# Reading an antibody interface on a helix-turn-helix protein, one trial at a time

The target is a helix-turn-helix protein from Eubacteriales.

Target sequence: MQHRTGKWNERIRILRKQSKYSQKEVAGLLKISQRTYSDYETGRLRIPLERLILLARHYDCCMDYISGAGNVHKSFPQF

Starting antibody Fv, heavy and light chains each numbered sequentially: VH: DVKLQESGGGSVKLGGSLKLSCVVSGFTISEYAMSWVRQTPEKRLELVAVISRSGGSTYYPDNVKGRFTISRDNAENTLYLQMSSLKSEDTALYYCARSRYFHSGMDYWGQGTSVTVSS VL: DIQLTQSPASLAVSLGQRATISCRASQSVDLGVNGLLHWYQHKPGQPPKLLIKYASMLASGVPARFSGSGSGTDFTLNIHPVEEEDTATYYCQHILQYPLTFGGGTKLEIK

Modelled complex:
């Protein structure tokens, strides 16, 4: 069951699956439990902004795409 | 299994040009970000070029920007580094390396190819 | 540029003991949830090898006797117990912003 739906939860799921990472591996990156990460992907929990930014950097993906604000997958900005 | 093999190193005079190659096997080059890293005679490591998975983004530090060009040929599973206007500080052992995603760590490196720039 | 200072420059450790290697950044390399710092092992005669990702995440195939910790500006690589094959130079690298600089290296020898 999906309590909250948005493009960001679908986008992080798609990016993880394309990378062939398990939920456990990504949860490890974020230093959270696998259950918490699973709840991000279903939209049951809102992902904190810092965690979404870390995933965007990790996947080399612009914030517009990973957040669902845009549909064009560009690289993460260079600082 | 995963293997990266650099070639094309050698001796070159100041201001000269050299093109390095890295042939990979055990993976599809287009699925990875690829990098060139050099080790100076002082054993310091410097990242000198990165190309993203898609090939849409490249990075160069200021000390090589405009002189070095990273590129790849996905059909040949080969990464390149075109170096021009070479300086003495470019003398180093040059490694190619892969990363699963941009900045995710360079998980496999080659053995390196040596470049010596002399007057 | 962000400078990474490793200490010590070299150390000798008895077999089975703990080796502790430090990496200090000139400014924070943390994105609020993880240090944006990797560790590499460079054994004589071999290519470099990724050991630790994001300060504390072991790379594939790396034995559990390696561990990483730290945040902000201070990071540590621990090897316990030290084994003979651990003779190598260890480098840290940050990934916060370009240039993605490396530490100067720490040479580990087994007594």
């Amino acid at each position: 069951m999906q309590h909250r739906t948005g493009k960001w939860n679908e986008r992080i799921r798609i990016l993880r699956k394309q990378s062939k990472y398990s939920q456990k591996e990504v949860a490890g990156l974020l230093k959270i439990s696998q259950r918490t990460y699973s709840d991000y992907e279903t939209g049951r929990l809102r992902i904190p902004l810092e965690r979404l930014i870390l995933l965007a950097r990790h996947y080399d993906c612009c914030m517009d795409y990973i957040s669902g604000a845009g549909n064009v997958h560009k690289s993460f900005p260079q600082f | 299994d995963v293997k990266l093999q650099e070639s094309g190193g050698g001796s070159v005079k100041l201001g000269g040009s050299l093109k390095l190659s890295c042939v990979v096997s055990g993976f599809t080059i287009s699925e990875y970000a690829m990098s060139w890293v050099r080790q100076t005679p002082e054993k310091r490591l410097e990242l000198v070029a990165v190309i993203s998975r898609s090939g849409g983004s490249t990075y160069y530090p200021d000390n090589v920007k405009g002189r070095f060009t990273i590129s790849r040929d996905n059909a040949e599973n080969t990464l390149y580094l075109q170096m021009s206007s070479l300086k003495s500080e470019d003398t180093a052992l040059y490694y190619c390396a892969r990363s699963r995603y941009f900045h995710s760590g360079m998980d496999y490196w080659g053995q390196g190819t040596s470049v010596t720039v002399s007057s | 540029d962000i400078q990474l200072t490793q200490s010590p420059a070299s150390l000798a450790v008895s077999l089975g003991q703990r080796a502790t290697i430090s990496c200090r950044a000139s400014q924070s390399v943390d994105l609020g949830v993880n240090g944006l710092l990797h560790w590499y092992q460079h054994k004589p005669g071999q290519p470099p090898k990724l050991l630790i990702k994001y300060a504390s995440m072991l790379a594939s195939g790396v034995p559990a006797r390696f561990s990483g910790s730290g945040s902000g500006t201070d990071f540590t690589l621990n090897i316990h117990p030290v084994e003979e094959e651990d003779t190598a130079t260890y480098y840290c690298q940050h990934i916060l912003q370009y240039p993605l600089t490396f530490g100067g290296g720490t040479k580990l020898e087994i007594k």

Every structure, contact and binding outcome described here is computed, not measured.

## 1. Heavy-chain S104L and light-chain I95D

This trial pairs heavy-chain S104L in CDR-H3 with light-chain I95D in CDR-L3. The pair is predicted to bind worse than the starting design, which remains the incumbent. Heavy-chain Ser104 only grazes target His58, while light-chain Ile95 makes a hydrogen bond to target Arg57 through its backbone. The variant has no reliably modelled placement, so its new contacts are unknown. An acid near Arg57 might look favorable on charge alone, and the contacts do not explain the result.

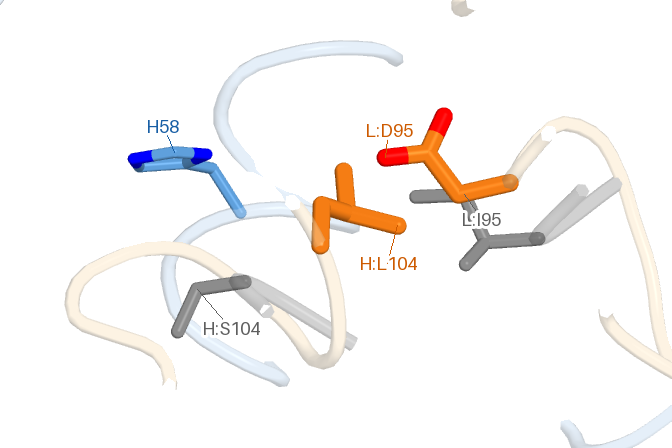
Close-up of light-chain I95D and heavy-chain S104L with target His58; old side chains are gray, new ones orange and target residues blue. Only one of the repeated predictions is pictured each time, with dashes for its possible hydrogen bonds; only those that persist from model to model count as bonds in the text.

## 2. Light-chain N34D, S56H and L96I

Three light-chain substitutions come together: N34D in CDR-L1, S56H in CDR-L2 and L96I in CDR-L3. By the score, the trio is inferior to the incumbent, which stays in place. Asn34 hydrogen-bonds to target Lys31 and to the backbone of target Leu29, and also rests against target Leu54. Ser56 sits at the edge of Lys31, and Leu96 offers a backbone hydrogen bond to target Arg57. The model does not settle on a pose for the variant. Asp34 would bring a negative charge near Lys31, so simple charge matching does not account for the loss.

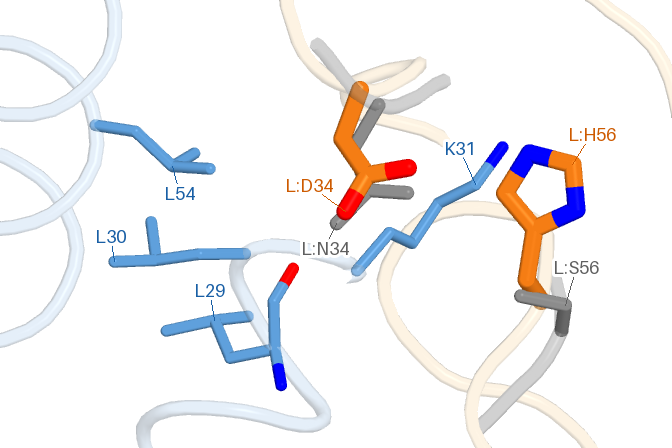
Close-up of light-chain N34D and S56H with target Leu29, Leu30, Lys31 and Leu54.

## 3. Light-chain V33L, S56R and Y98F

The next light-chain set is V33L in CDR-L1, S56R in CDR-L2 and Y98F in CDR-L3. It is predicted to bind worse, and the incumbent is unchanged. Val33 lies against target Arg51 and Leu54. Tyr98 covers target Gln78 and shares a backbone-to-backbone hydrogen bond with target Phe79. With no dependable pose for the variant, the fate of these contacts is unclear. One likely contributor is Arg56, whose positive charge would sit near the like charge of target Lys31.

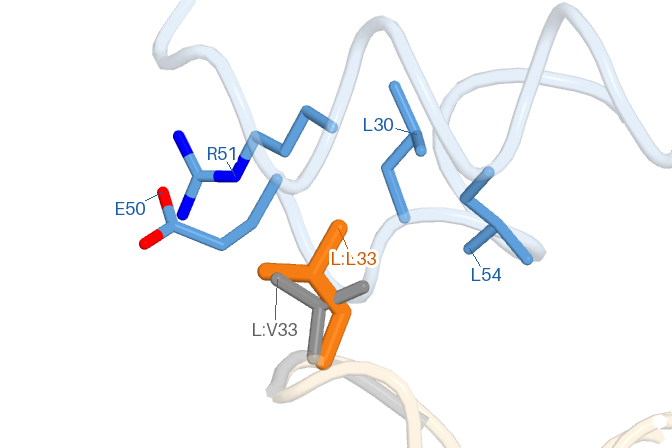
Close-up of light-chain V33L with target Leu30, Glu50, Arg51 and Leu54.

## 4. Heavy-chain S52G and Y59L, light-chain L31I

Here heavy-chain S52G and Y59L, both in CDR-H2, join light-chain L31I in CDR-L1. The score puts this variant about level with the incumbent, which is kept. Gly52 gives up Ser52's slight contact with target Asp60 and Ser75, whereas Leu59 settles more firmly on target Gln78 than Tyr59 did. Ile31 still rests on target Leu54, as Leu31 does. The likely reason for the near tie is that Leu and Ile are similar in size and greasiness, and the heavy-chain contacts exchanged are small.

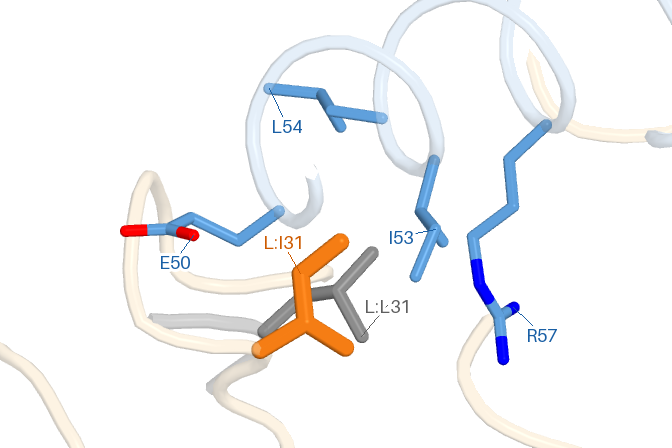
Close-up of light-chain L31I with target Glu50, Ile53, Leu54 and Arg57.

## 5. Heavy-chain Y59F, light-chain I95Q and Y98L

This trial combines heavy-chain Y59F in CDR-H2 with light-chain I95Q and Y98L in CDR-L3. It is inferior by the score, so the incumbent carries on. Heavy-chain Tyr59 has only a marginal contact with target Gln78. Light-chain Ile95 and Tyr98 hydrogen-bond through their backbones to target Arg57 and Phe79, and the Tyr98 side chain also covers Gln78. The variant's pose is too uncertain to compare. Backbone bonds need not vanish when side chains change, so the cause remains open.

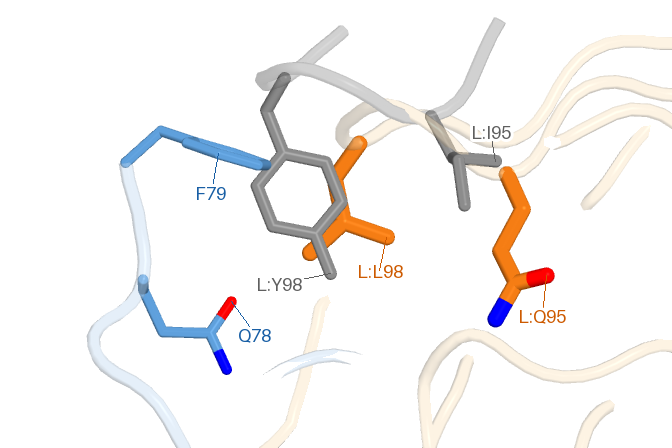
Close-up of light-chain Y98L and I95Q with target Gln78 and Phe79.

## 6. Heavy-chain S52E and F102Y, light-chain Y54L

Heavy-chain S52E in CDR-H2 and F102Y in CDR-H3 are tried with light-chain Y54L in CDR-L2. The combination is predicted to bind worse, and the incumbent holds. Ser52 lies at the margin of target Asp60 and Ser75, and Phe102 sits on Asp60. Light-chain Tyr54 touches target Leu29, Leu54 and His58, with a hydrogen bond to His58. No trustworthy pose emerges for the variant. Glu52 probably hurts by placing a negative charge near Asp60, though the three effects cannot be separated.

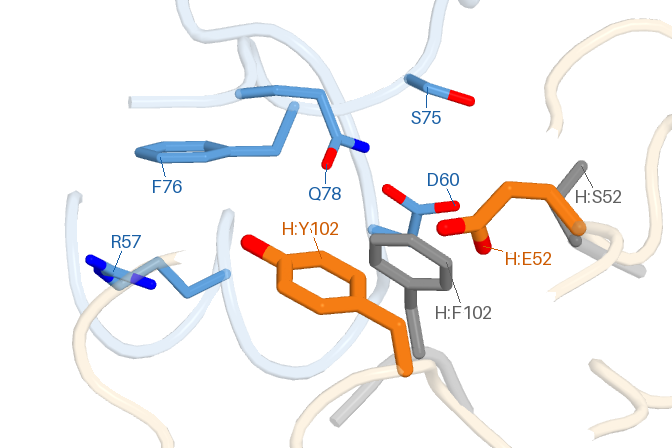
Heavy-chain F102Y and S52E, laid onto the earlier design's pose, with target Arg57, Asp60, Ser75, Phe76 and Gln78.

## 7. Heavy-chain S52R and light-chain N34F

Two substitutions are made: heavy-chain S52R in CDR-H2 and light-chain N34F in CDR-L1. The pair is superior by the score and becomes the incumbent. Arg52 turns a faint contact into a modelled salt bridge with target Asp60 and a hydrogen bond to target Ser75. Phe34 gives up Asn34's hydrogen bonds to Lys31 and the Leu29 backbone, but spreads over target Leu30, Lys31, Arg51 and Leu54. Opposite charge at Asp60 and a larger nonpolar surface beside the leucines plausibly both help; their shares are not isolated.

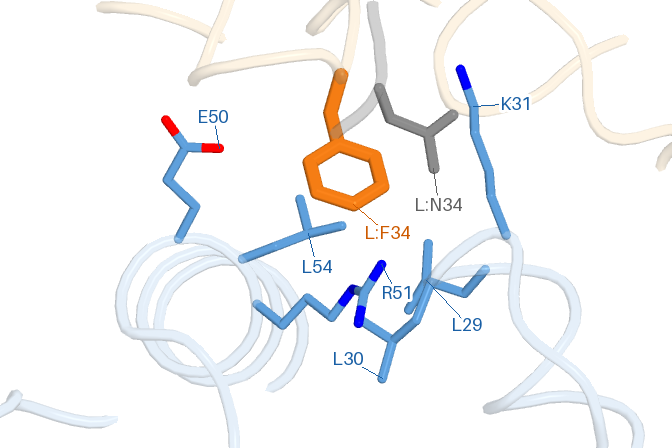
Close-up of light-chain N34F with target Leu29, Leu30, Lys31, Glu50, Arg51 and Leu54.

## 8. Heavy-chain R52H, light-chain L31F and Y54H

Against the new incumbent, heavy-chain R52H is combined with light-chain L31F in CDR-L1 and Y54H in CDR-L2. This variant is predicted to bind far worse and is not carried forward. At stake are Arg52's salt bridge to target Asp60, Leu31's contacts with target Ile53 and Leu54, and Tyr54's contacts with target Leu29, Leu54 and His58. The replacements have no confidently modelled positions. Histidine is a weaker positive partner for Asp60 than arginine, which may account for part of the large loss.

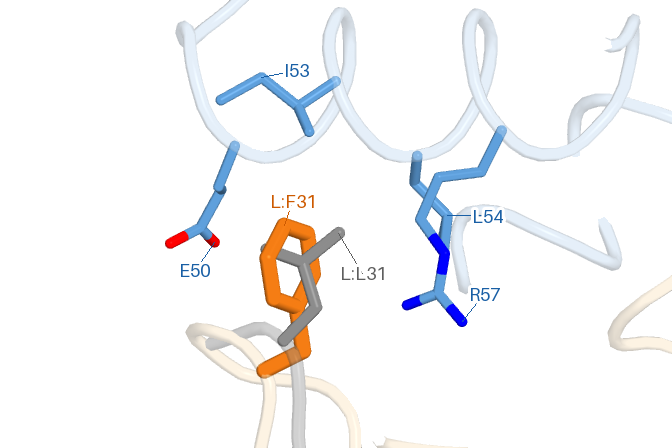
Close-up of light-chain L31F with target Glu50, Ile53, Leu54 and Arg57.

## 9. Light-chain L31M, V33N and Y54I

Three light-chain positions change at once: L31M and V33N in CDR-L1, and Y54I in CDR-L2. By the score the variant is inferior, leaving the incumbent as it was. Met31 keeps the contacts with target Ile53 and Leu54 and adds Arg57. Asn33 exchanges a backbone hydrogen bond to Lys31 for a hydrogen bond to target Glu50. Ile54, however, retains only Leu29, losing Leu54 and His58. The missing aromatic ring and hydroxyl of Tyr54 are a likely part of the deficit, although heavy-chain contacts shift too.

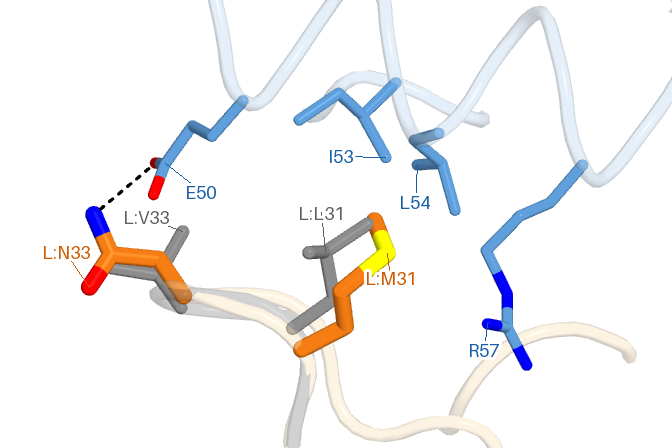
Close-up of light-chain L31M and V33N with target Glu50, Ile53, Leu54 and Arg57.

## 10. Heavy-chain R52D and light-chain F34Q

Heavy-chain R52D in CDR-H2 accompanies light-chain F34Q in CDR-L1. Predicted binding is far worse, and the incumbent survives. Arg52 pairs with target Asp60, while Phe34 covers target Leu30, Lys31, Arg51 and Leu54. The variant's own contacts cannot be read with confidence. The simplest inference is that Asp52 swaps attraction for repulsion at Asp60; polar Gln34 may add to the damage.

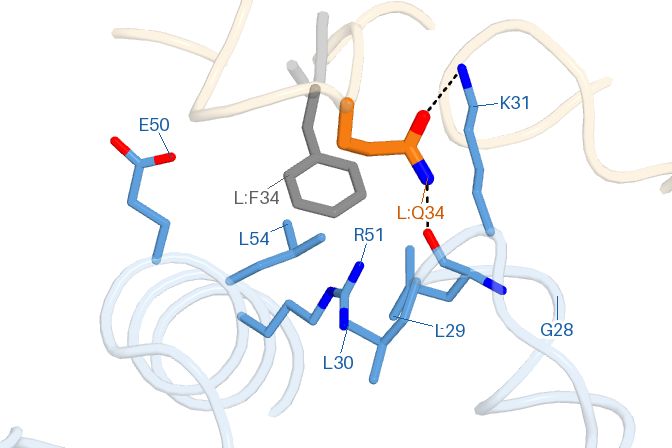
Close-up of light-chain F34Q with target Gly28, Leu29, Leu30, Lys31, Glu50, Arg51 and Leu54.

## 11. Heavy-chain Y59R and light-chain Y98M

The substitutions are heavy-chain Y59R in CDR-H2 and light-chain Y98M in CDR-L3. The variant scores about the same as the incumbent, which is retained. Arg59 moves a light contact from target Gln78 to target Phe79. Met98 lies on Phe79 instead of Gln78, while neighboring light-chain Gln97 loses its own hold on Phe79. These exchanges around the target's C-terminal end may roughly cancel.

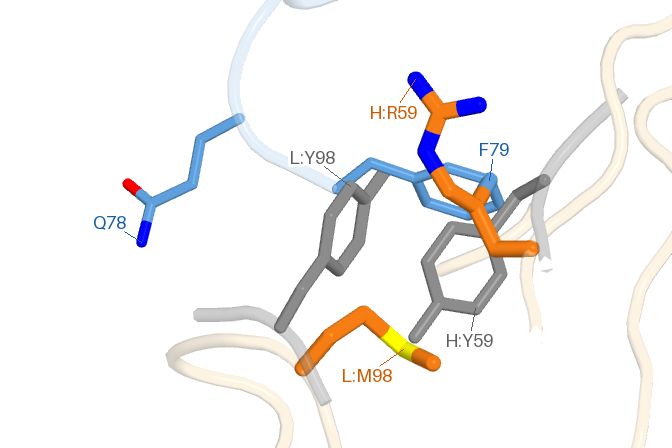
Close-up of light-chain Y98M and heavy-chain Y59R with target Gln78 and Phe79.

## 12. Heavy-chain F102N, light-chain V33E and L96Y

Heavy-chain F102N in CDR-H3 is joined by light-chain V33E in CDR-L1 and L96Y in CDR-L3. Together they are predicted to bind better, making this variant the incumbent. Glu33 replaces Val33's backbone hydrogen bond to Lys31 with a salt bridge to target Arg51. Asn102 makes only slight contact with target Asp60 and Phe79, and Tyr96 merely brushes target Arg57. The new charge pair is a plausible source of the gain, but heavy-chain Val50 and Arg52 also reach Phe79, so credit stays shared.

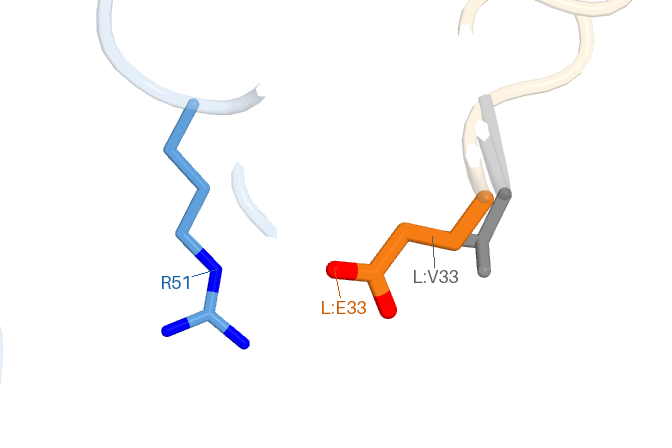
Close-up of light-chain V33E with target Arg51.

## 13. Light-chain S56E and M57L

Both substitutions, S56E and M57L, fall in light-chain CDR-L2. The variant is superior by the score and takes over as the incumbent. Glu56 forms a modelled salt bridge with target Lys31, where Ser56 had little contact. Leu57 keeps Met57's contacts with target Gly28 and Leu29 but drops Glu25. The added opposite charge at Lys31 is the likelier benefit, though neither substitution is tested alone.

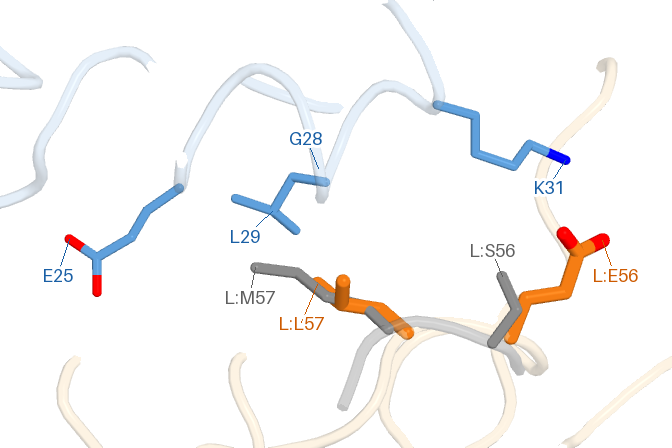
Close-up of light-chain M57L and S56E with target Glu25, Gly28, Leu29 and Lys31.

## 14. Heavy-chain R52M, light-chain F34Y and Y96W

This trial brings heavy-chain R52M together with light-chain F34Y in CDR-L1 and Y96W in CDR-L3. It is predicted to bind far worse, and the incumbent stays. Tyr34 keeps all of Phe34's contacts and adds hydrogen bonds to target Arg51 and the Leu30 backbone; Trp96 preserves the backbone hydrogen bond to Arg57. Met52, by contrast, loses the salt bridge to target Asp60, which an uncharged side chain cannot replace. That probably matters, but the whole pose also shifts.

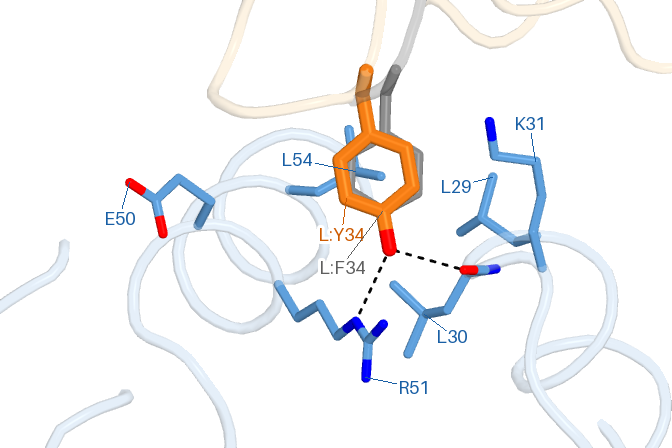
Close-up of light-chain F34Y with target Leu29, Leu30, Lys31, Glu50, Arg51 and Leu54.

## 15. Heavy-chain N102K and H103Y, light-chain Y98F

Heavy-chain N102K and H103Y, neighbors in CDR-H3, are combined with light-chain Y98F in CDR-L3. The set is superior by the score and becomes the incumbent. Lys102 gains a salt bridge with target Asp60, a hydrogen bond to the Phe76 backbone and closer contact with Phe79. Tyr103 trades a hydrogen bond to the Phe79 backbone for contact with target Arg57, and Phe98 stays on Phe79. Lysine's positive charge beside Asp60 offers a plausible reason, without isolating its share.

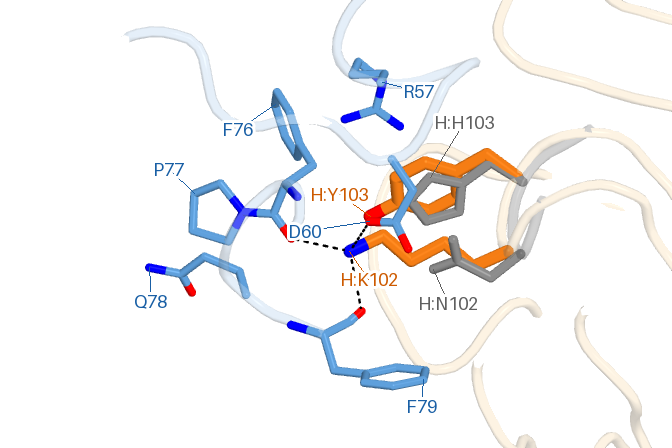
Close-up of heavy-chain N102K and H103Y with target Arg57, Asp60, Phe76, Pro77, Gln78 and Phe79.

## The final design

The variant from trial 15 is the overall best, and is predicted to bind far better than the starting design.

Final design, heavy and light chains: VH: DVKLQESGGGSVKLGGSLKLSCVVSGFTISEYAMSWVRQTPEKRLELVAVIRRSGGSTYYPDNVKGRFTISRDNAENTLYLQMSSLKSEDTALYYCARSRYKYSGMDYWGQGTSVTVSS VL: DIQLTQSPASLAVSLGQRATISCRASQSVDLGEFGLLHWYQHKPGQPPKLLIKYAELLASGVPARFSGSGSGTDFTLNIHPVEEEDTATYYCQHIYQFPLTFGGGTKLEIK

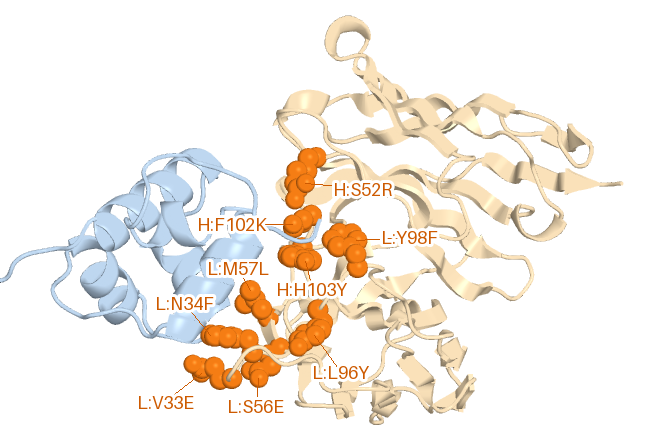
The whole final complex, with the target pale blue, the binder pale orange and side chains that differ from the start shown as orange spheres.

## What this target wants from a binder

The predictions favor positive charge facing target Asp60. Heavy-chain position 52 gives the most consistent signal: arginine appears in a superior variant, while glutamate, aspartate, histidine and methionine all appear in inferior ones. Lysine at heavy-chain 102 supports the same idea. Negative charge at position 52 is best avoided.

The light chain calls for the reverse. Glutamates at positions 33 and 56 pair with target Arg51 and Lys31, and both arrive in superior variants; arginine or histidine at 56 does not. Between them, position 34 favors phenylalanine against Leu30 and Leu54. Asparagine, aspartate, glutamine and tyrosine there all belong to lower-ranked designs, though tyrosine's contacts look sound and its partners may be to blame.

Light-chain Tyr54 is worth keeping for Leu29, Leu54 and His58, since leucine, histidine and isoleucine each appear in inferior sets. At light-chain 31, leucine or isoleucine suits the greasy patch of Ile53 and Leu54; methionine and phenylalanine are less certain, having been tried only in company.

Around target Phe79, nonpolar or aromatic contact seems useful, but the lesson is softer. Light-chain Y98F occurs in both an inferior and a superior set, so its value depends on context or on its companions. Nearly every substitution was tested alongside others, so these preferences are best treated as hypotheses for single-substitution tests.